Target, a STAS/SEC14 domain-containing protein from an unclassified Thalassotalea: MKYTMTFGMIHKVANNIVEIFLDENSVFNIETYKEYREFINQNFEKPYGVIINQVNKADFDNDVVTPIVKNEDVAGIASVTYWRENERVAKRFIKLAQDHRLPMRTFSAYQLGRMKARQWLELEILKQSENV

Starting binder, a nanobody numbered sequentially along its chain: QVKLQESGGGLVQPGGSLRLSCASSVPVSSFGQNGWYRQAPGKQRELVAGIFKSGGPFYADSVKGRFTISRDDAKNTVFLQMNSLTTEDTAVYYCNASESDKYSTYRYWGQGTQVTVSS

Modelled complex:
């Protein structure tokens, strides 16, 4: 099921896996993050996996990076990359995610990255449920 | 006591329009989000459209471009304008509101209004 948001599109991949597309040339900021969080809280099971699909050129405000990484409801973040510039943005999140023990990885869209991202998140969610 | 009351449902021909209203007993601006869900016979209830406290709307792909959600804070009412209706839009439509608290998943529900699209 797909939903059009003010900042882009949300794809409900599974009850506990969301794929996010940001609009071309947009900046994801604290206001749009609040809308995203309200939508997720109402429509997804916790913990959930996040796929950030970077098909469009978009960026993140500095003040939203930490809240994204510190979200305890998230089991892992997968970035699906299409261009080398996507990797620069993803690396910034990965470093902070390591500091907060949040699993995060990048996947190339041209090497089945969307499928691999989903598979990796399914495994991460399962591992975390088995450790409870 | 939060009460939500839907109105504006009815029978309409394919290609027609309806406007649903959801009147609230408390200020609609006090909710985290307001939304419209629908349930067709034998199907699960599905999210159709919503509007955040900020005023930003969202839509399911199946209704994007045909339906418009809006909020009138002075009238304490949320509206769903439904255009270009098809038989696939036949359902009971429920308005809904969530609490403003980011940790709450509690929702207030109306009783529902029937929308029937039939030639």
């Amino acid at each position: 099921m797909k939903y059009t948001m003010t900042f882009g599109m949300i794809h409900k991949v599974a009850n506990n896996i969301v794929e996010i597309f940001l609009d071309e040339n947009s900046v994801f900021n604290i206001e749009t993050y609040k809308e995203y969080r309200e939508f997720i809280n109402q429509n997804f099971e916790k913990p959930y996996g996040v796929i950030i699909n970077q098909v469009n050129k978009a960026d993140f405000d500095n003040d939203v990076v930490t809240p994204i990484v510190k979200n305890e409801d998230v089991a892992g973040i997968a970035s699906v990359t299409y261009w080398r510039e996507n990797e620069r943005v993803a690396k910034r999140f990965i470093k902070l995610a390591q500091d907060h023990r949040l699993p995060m990885r990048t996947f190339s869209a041209y090497q089945l990255g969307r499928m691999k991202a989903r598979q990796w998140l399914e495994l991460e969610i399962l591992k975390q449920s088995e450790n409870v | 006591q939060v009460k939500l009351q839907e109105s504006g449902g009815g029978l309409v021909q394919p290609g027609g329009s309806l406007r649903l209203s959801c009147a609230s007993s408390v200020p609609v601006s006090s909710f985290g989000q307001n939304g419209w869900y629908r349930q067709a016979p034998g199907k699960q209830r599905e999210l159709v459209a919503g509007i955040f406290k900020s005023g930003g709307p969202f839509y399911a792909d199946s209704v994007k471009g045909r339906f418009t959600i809006s909020r009138d804070d002075a009238k304490n009412t949320v509206f769903l304008q439904m255009n270009s209706l098809t038989t696939e839009d036949t359902a009971v439509y429920y308005c809904n509101a969530s609490e403003s608290d980011k940790y709450s998943t509690y929702r207030y529900w109306g009783q529902g209004t029937q929308v029937t699209v039939s030639s």

The site on the target combines a strand, Met1 to Met5, with a helical surface bearing Glu35, Glu38, Phe39, Asn41, Gln42 and Asn43, plus loop residues Thr6, Phe44 and Lys46. The binder's CDR2 and neighboring framework meet the strand and part of the helix, while CDR3 lies by Asn41 and Gln42.

However plausible, the structures and binding effects here are all computed, not measured. Each variant mutates the parent sequence, meaning the best binder so far, and is compared with it.

## Variant 1

Binder Pro57 in CDR2 brushes target Thr4, Met5 and Thr6, and Thr105 in CDR3 grazes target Asn41 and Gln42. Is p.Pro57Thr + p.Thr105Ile an improvement or a regression in binding?

Prediction: An improvement, and both mutations are carried forward. Thr57 has no lasting contact, but Ile105 packs against target Gln42. Its larger nonpolar surface may outweigh the hydrogen bonds lost by binder Gln33, Lys102 and Ser104, though neither mutation is tested alone.

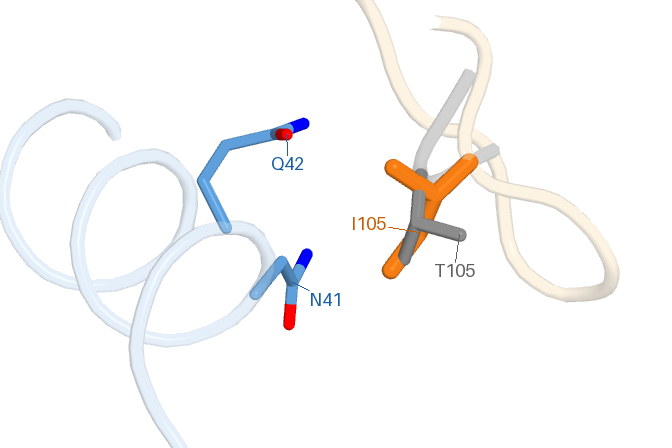
The p.Thr105Ile site, with the old side chain gray, the new one orange, and target Asn41 and Gln42 blue. Here and below, any dashes link polar atoms that lie close in one sampled model; the discussion ignores those that don't recur across predictions.

## Variant 2

Binder Tyr59 in CDR2 hydrogen-bonds to target Thr4, backbone to backbone, and Ser98 in CDR3 just reaches target Gln42. The claim is that p.Tyr59Lys + p.Ser98Tyr impairs recognition. True?

Prediction: True, and severely, so the parent stays. No reliable binding arrangement emerges. An aromatic ring may be too bulky at 98, but the lysine could also be responsible.

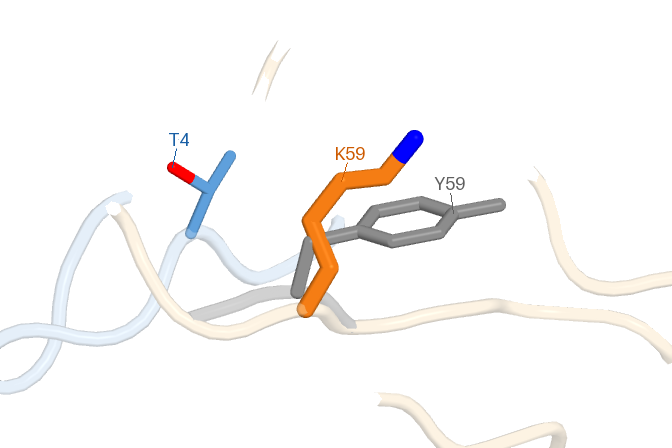
The p.Tyr59Lys site with target Thr4.

## Variant 3

In CDR3, Glu99 skims target Gln42, and Tyr103 has no consistent contact. Does p.Glu99Asn + p.Tyr103Arg give better affinity than the parent has?

Prediction: Yes, better affinity, and this becomes the parent sequence. Asn99 still only skims Gln42 and Arg103 finds no stable partner, so contacts do not explain the gain. A more positive loop might suit a site containing glutamates.

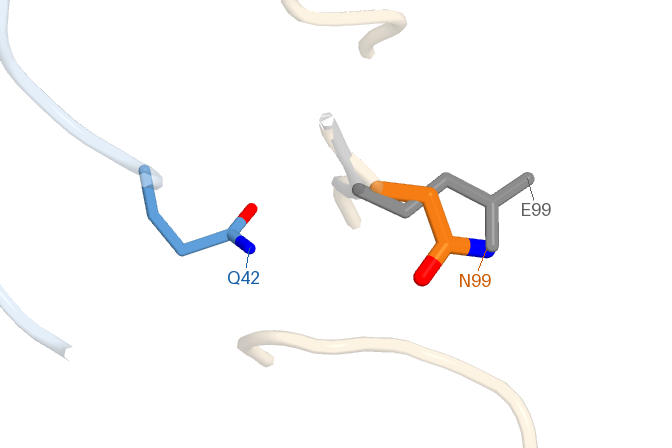
The p.Glu99Asn site with target Gln42, the old binder laid onto the new pose.

## Variant 4

Binder Ser98 now hydrogen-bonds to target Gln42, while Asp101, also in CDR3, lightly touches target Lys46. With p.Ser98Ile + p.Asp101Asn, is binding tightened or loosened?

Prediction: Greatly loosened, by the look of it, and the pair is dropped. The binder's placement becomes uncertain. Isoleucine adds bulk and lacks serine's hydroxyl, a plausible cause, although a negative charge near Lys46 disappears too.

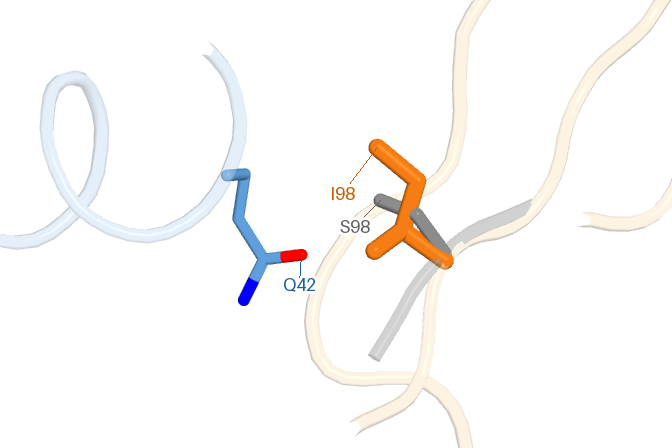
The p.Ser98Ile site with target Gln42, the variant laid onto the parent's pose.

## Variant 5

Like Ser98, binder Ser100 hydrogen-bonds to target Gln42, and it also bonds to the backbone of target Asn41. Is p.Ser98Val + p.Ser100His a step forward or back?

Prediction: A long step back, leaving the parent unchanged. No convincing complex forms. Both hydroxyls give way to larger groups, which probably disrupts the loop's polar fit against the helix.

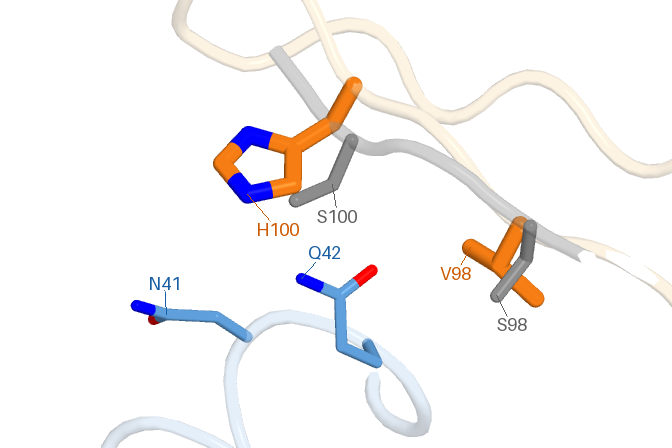
The p.Ser98Val + p.Ser100His sites with target Asn41 and Gln42.

## Variant 6

Now binder Ser98, with its hydrogen bond to target Gln42, changes alone. Suppose someone says that p.Ser98Asp harms recognition. Is that true?

Prediction: True, recognition suffers badly, and serine stays. The binder finds no dependable position. Aspartate is polar, but it is larger, charged and normally unable to donate a hydrogen bond, so polarity alone seems insufficient here.

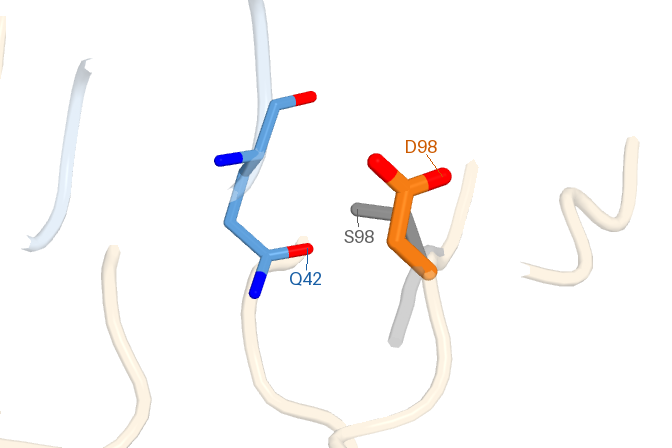
The p.Ser98Asp site with target Gln42, the variant superposed on the parent's pose.

## Variant 7

Gly32 in CDR1 grazes target Gln42, and binder Ile105 rests against target Gln42 and Asn43. Does p.Gly32Thr + p.Ile105Glu raise affinity?

Prediction: No, affinity is poorer, and the parent stands. Thr32 hydrogen-bonds to target Glu38, but Glu105 holds no steady contact. Elsewhere, binder Gln33 trades its bond to target Asn43 for one to the Glu38 backbone, Ser54 loses its bond to Glu38, and packing shifts around the strand and helix. Losing the nonpolar contact at 105 may cost more than the new bonds return.

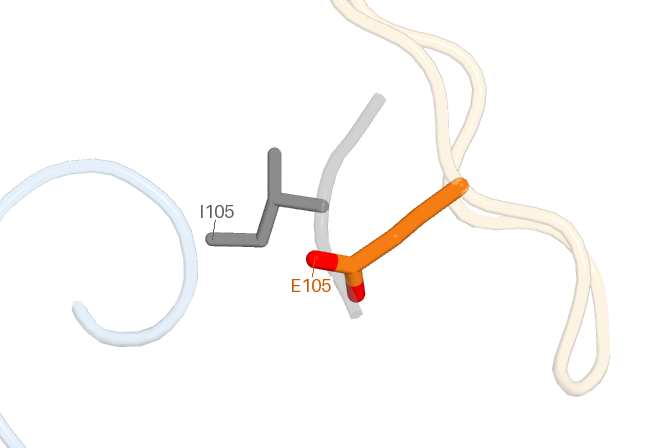
The p.Ile105Glu site, the old binder laid onto the new pose, with no target residue close enough to draw.

## Variant 8

In CDR2, Phe52 lies against target Glu38 and Phe39, and Phe58 against target Tyr3, Met5 and Phe39. Does p.Phe52Asp + p.Phe58Ile tighten or loosen binding?

Prediction: It appears to loosen it sharply, so neither mutation is kept. No trustworthy pose remains. Aspartate would bring a negative charge beside Glu38, and isoleucine may cover the hydrophobic patch less well than a ring does.

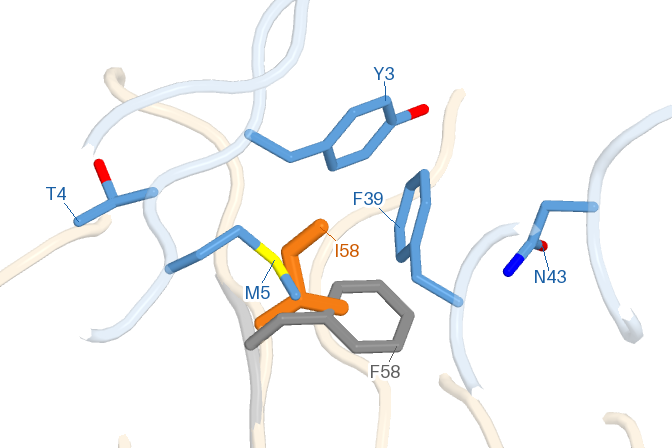
The p.Phe58Ile site with target Tyr3, Thr4, Met5, Phe39 and Asn43, the variant laid onto the parent's pose.

## Variant 9

Binder Ser98 bonds to target Gln42, which Asn99 only brushes. For binding, is p.Ser98Thr + p.Asn99Tyr an improvement or a regression?

Prediction: A large regression, and the parent is retained. Thr98 keeps the hydrogen bond and Tyr99 still brushes Gln42, while binder Ile105 loses its packing on target Asn43. These small changes hardly explain so large a drop. Added bulk at either position may strain the loop.

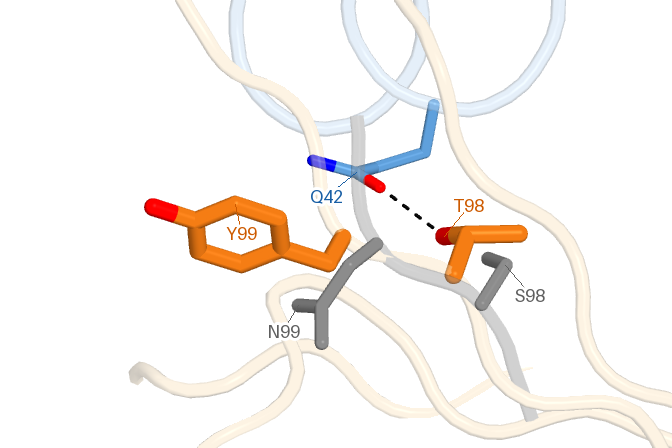
The p.Ser98Thr + p.Asn99Tyr sites with target Gln42.

## Variant 10

Binder Phe52 sits against target Glu38 and Phe39. The statement this time is that p.Phe52Leu impairs recognition. True?

Prediction: Not true; recognition improves greatly, making this the new parent. Leu52 keeps those contacts and also packs against target Glu35. This lone mutation earns the credit, probably because a smaller, flexible hydrophobic side chain fits the helix better than a rigid ring.

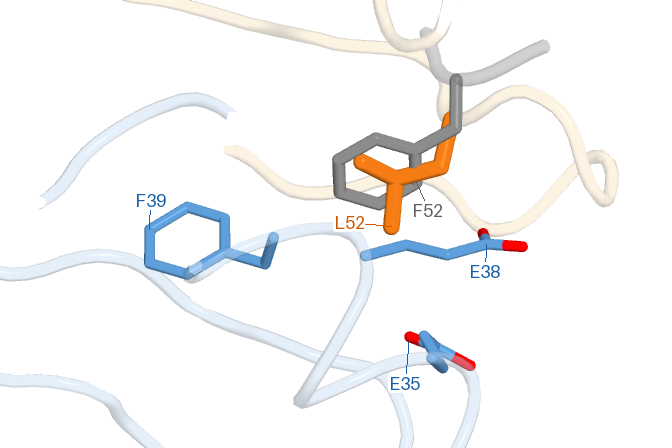
The p.Phe52Leu site with target Glu35, Glu38 and Phe39.

## Variant 11

Binder Tyr59 pairs with target Thr4 through the backbone, and Lys102 in CDR3 just meets target Lys46. Does p.Tyr59Gly + p.Lys102Val give better affinity?

Prediction: No, poorer affinity, and the pair is set aside. Gly59 keeps the backbone bond and Val102 the faint contact, but binder Leu52 slips off target Glu35. Glycine may make CDR2 too flexible, though valine's part cannot be separated.

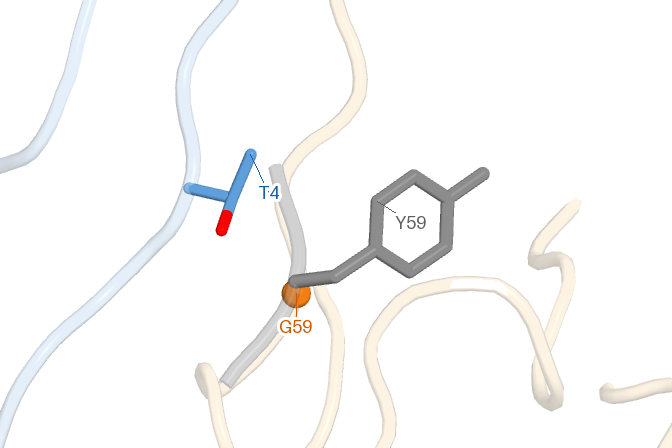
The p.Tyr59Gly site with target Thr4.

## Variant 12

Arg107 in CDR3 hydrogen-bonds to the backbone of target Gln42. With p.Arg107Tyr, is binding tightened or loosened?

Prediction: Loosened, it seems, so arginine stays. Tyr107 also bonds to that backbone, so the contacts leave the decline unexplained. Arginine's charge or flexibility may suit the end of the helix better.

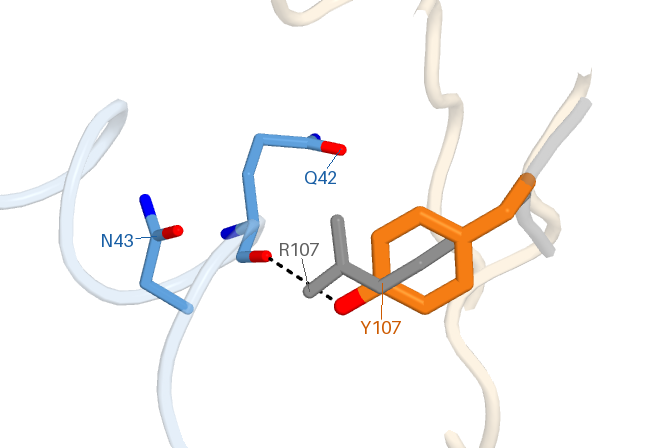
The p.Arg107Tyr site with target Gln42 and Asn43.

## Variant 13

Ser54 in CDR2 hydrogen-bonds to target Glu38 through both backbone and side chain, and binder Phe58 covers target Tyr3, Met5 and Phe39. Does p.Ser54Asn + p.Phe58Ser improve on the parent's binding or fall behind it?

Prediction: It falls far behind and is discarded. The complex has no well-defined arrangement. Serine at 58 would leave the hydrophobic patch largely uncovered, and asparagine at 54 may fit Glu38 less well.

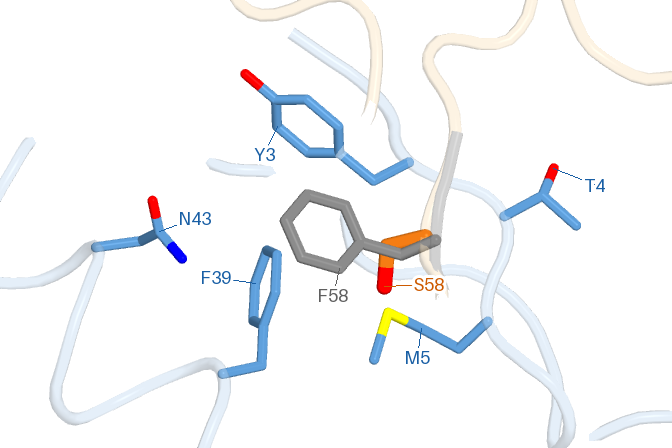
The p.Ser54Asn + p.Phe58Ser variant laid onto the parent's pose, showing position 58 with target Tyr3, Thr4, Met5, Phe39 and Asn43.

## Variant 14

Binder Tyr59 makes its backbone bond to target Thr4, and Asp101 grazes target Lys46. Is it true that p.Tyr59Leu + p.Asp101Gln impairs recognition?

Prediction: Not true; recognition stays about level, and the parent remains. Leu59 preserves the bond, which needs no ring, while Gln101 has no lasting contact. Binder Arg103 gains packing on target Lys46 and a bond to the target's Glu72 backbone. Binder Ser100 loses its bond to target Gln42 but packs against Asn41, so gains and losses may cancel.

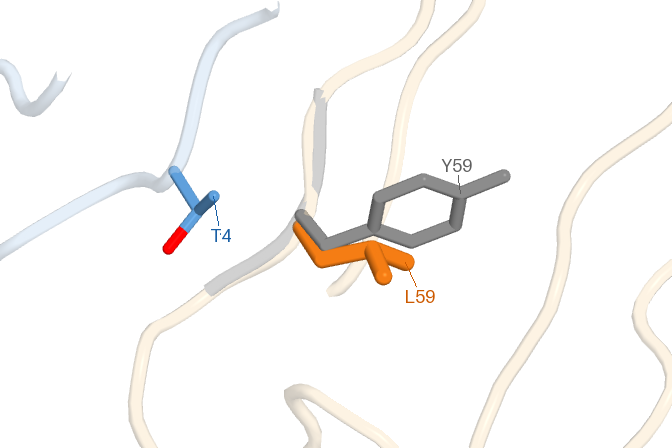
The p.Tyr59Leu site with target Thr4.

## Variant 15

Binder Ser54 bonds to target Glu38, and Ile105 leans on target Gln42 and Asn43. Does p.Ser54Gly + p.Ile105Leu bring higher affinity?

Prediction: No, much lower affinity, so both mutations are dropped. No credible pose is found. Glycine removes the hydroxyl facing Glu38, and leucine branches differently from isoleucine. Either could unsettle the fit.

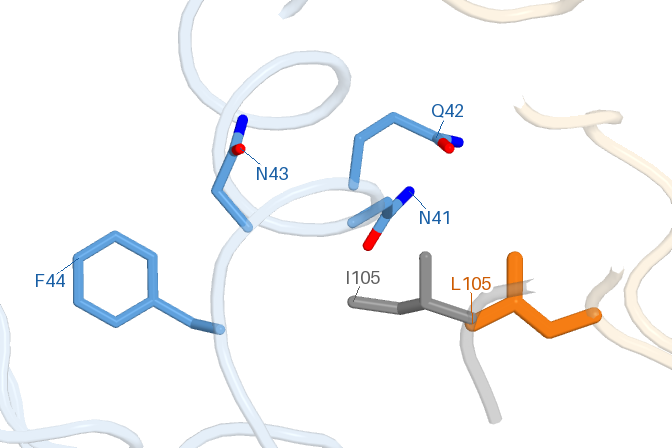
The p.Ile105Leu site with target Asn41, Gln42, Asn43 and Phe44, the variant laid onto the parent's pose.

## Variant 16

Binder Ser100 bonds to target Gln42 and the Asn41 backbone, while Asp101 sits at the edge of target Lys46. Is binding tighter or looser with p.Ser100Thr + p.Asp101Val?

Prediction: Seemingly neither, and the parent is kept. Thr100 retains the bonds, presumably through its hydroxyl, and Val101 makes no consistent contact. Binder Arg103 packs against target Lys46 and forms a salt bridge with target Asp73, without evident net benefit.

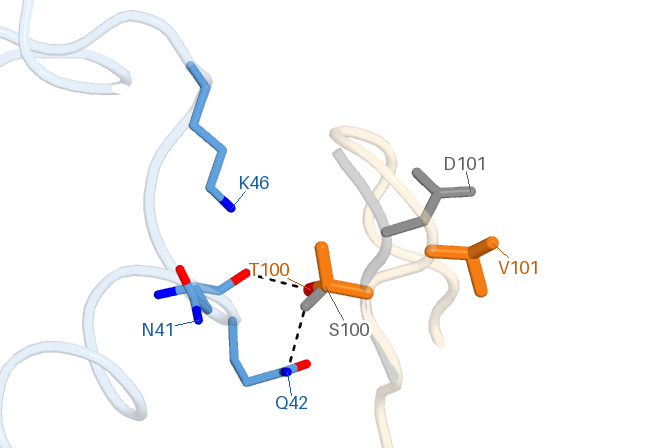
The p.Ser100Thr + p.Asp101Val sites with target Asn41, Gln42 and Lys46.

## What the target wants

The best design is variant 10, which carries p.Phe52Leu + p.Pro57Thr + p.Glu99Asn + p.Tyr103Arg + p.Thr105Ile. It has a confidently modelled interface and is predicted to bind far better than the starting nanobody.

Final sequence: QVKLQESGGGLVQPGGSLRLSCASSVPVSSFGQNGWYRQAPGKQRELVAGILKSGGTFYADSVKGRFTISRDDAKNTVFLQMNSLTTEDTAVYYCNASNSDKRSIYRYWGQGTQVTVSS

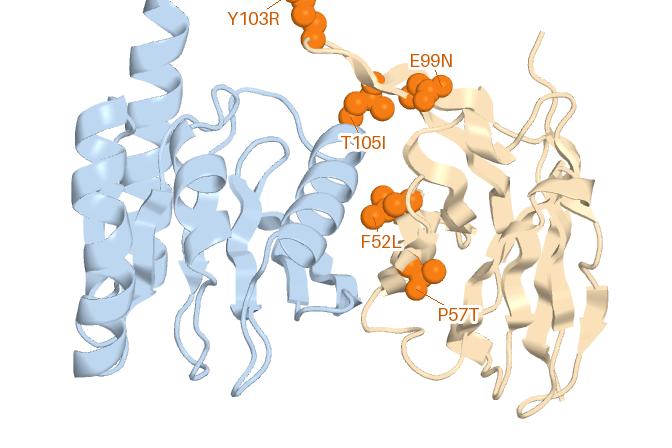
The whole final complex, target pale blue and binder pale orange, with side chains that differ from the start as orange spheres.

In CDR2, the predictions favor leucine at 52 against target Glu35, Glu38 and Phe39. They also support keeping Phe58 over target Tyr3, Met5 and Phe39, and Ser54 beside target Glu38, although those two are only changed in pairs. Binder positions 59 and 61 hold the target strand through backbone bonds, and tyrosine or leucine appears acceptable at 59.

Around target Asn41 to Asn43, the predictions favor serine at binder position 98, a small hydroxyl side chain at 100, isoleucine at 105 and arginine at 107. Position 101 looks tolerant.

They argue against replacing Ser98, since every variant that does so fares far worse, with aspartate isolated as a cause. More tentatively, they disfavor acidic residues at 52 or 105, glycine at 54 or 59, and giving up the ring at 58.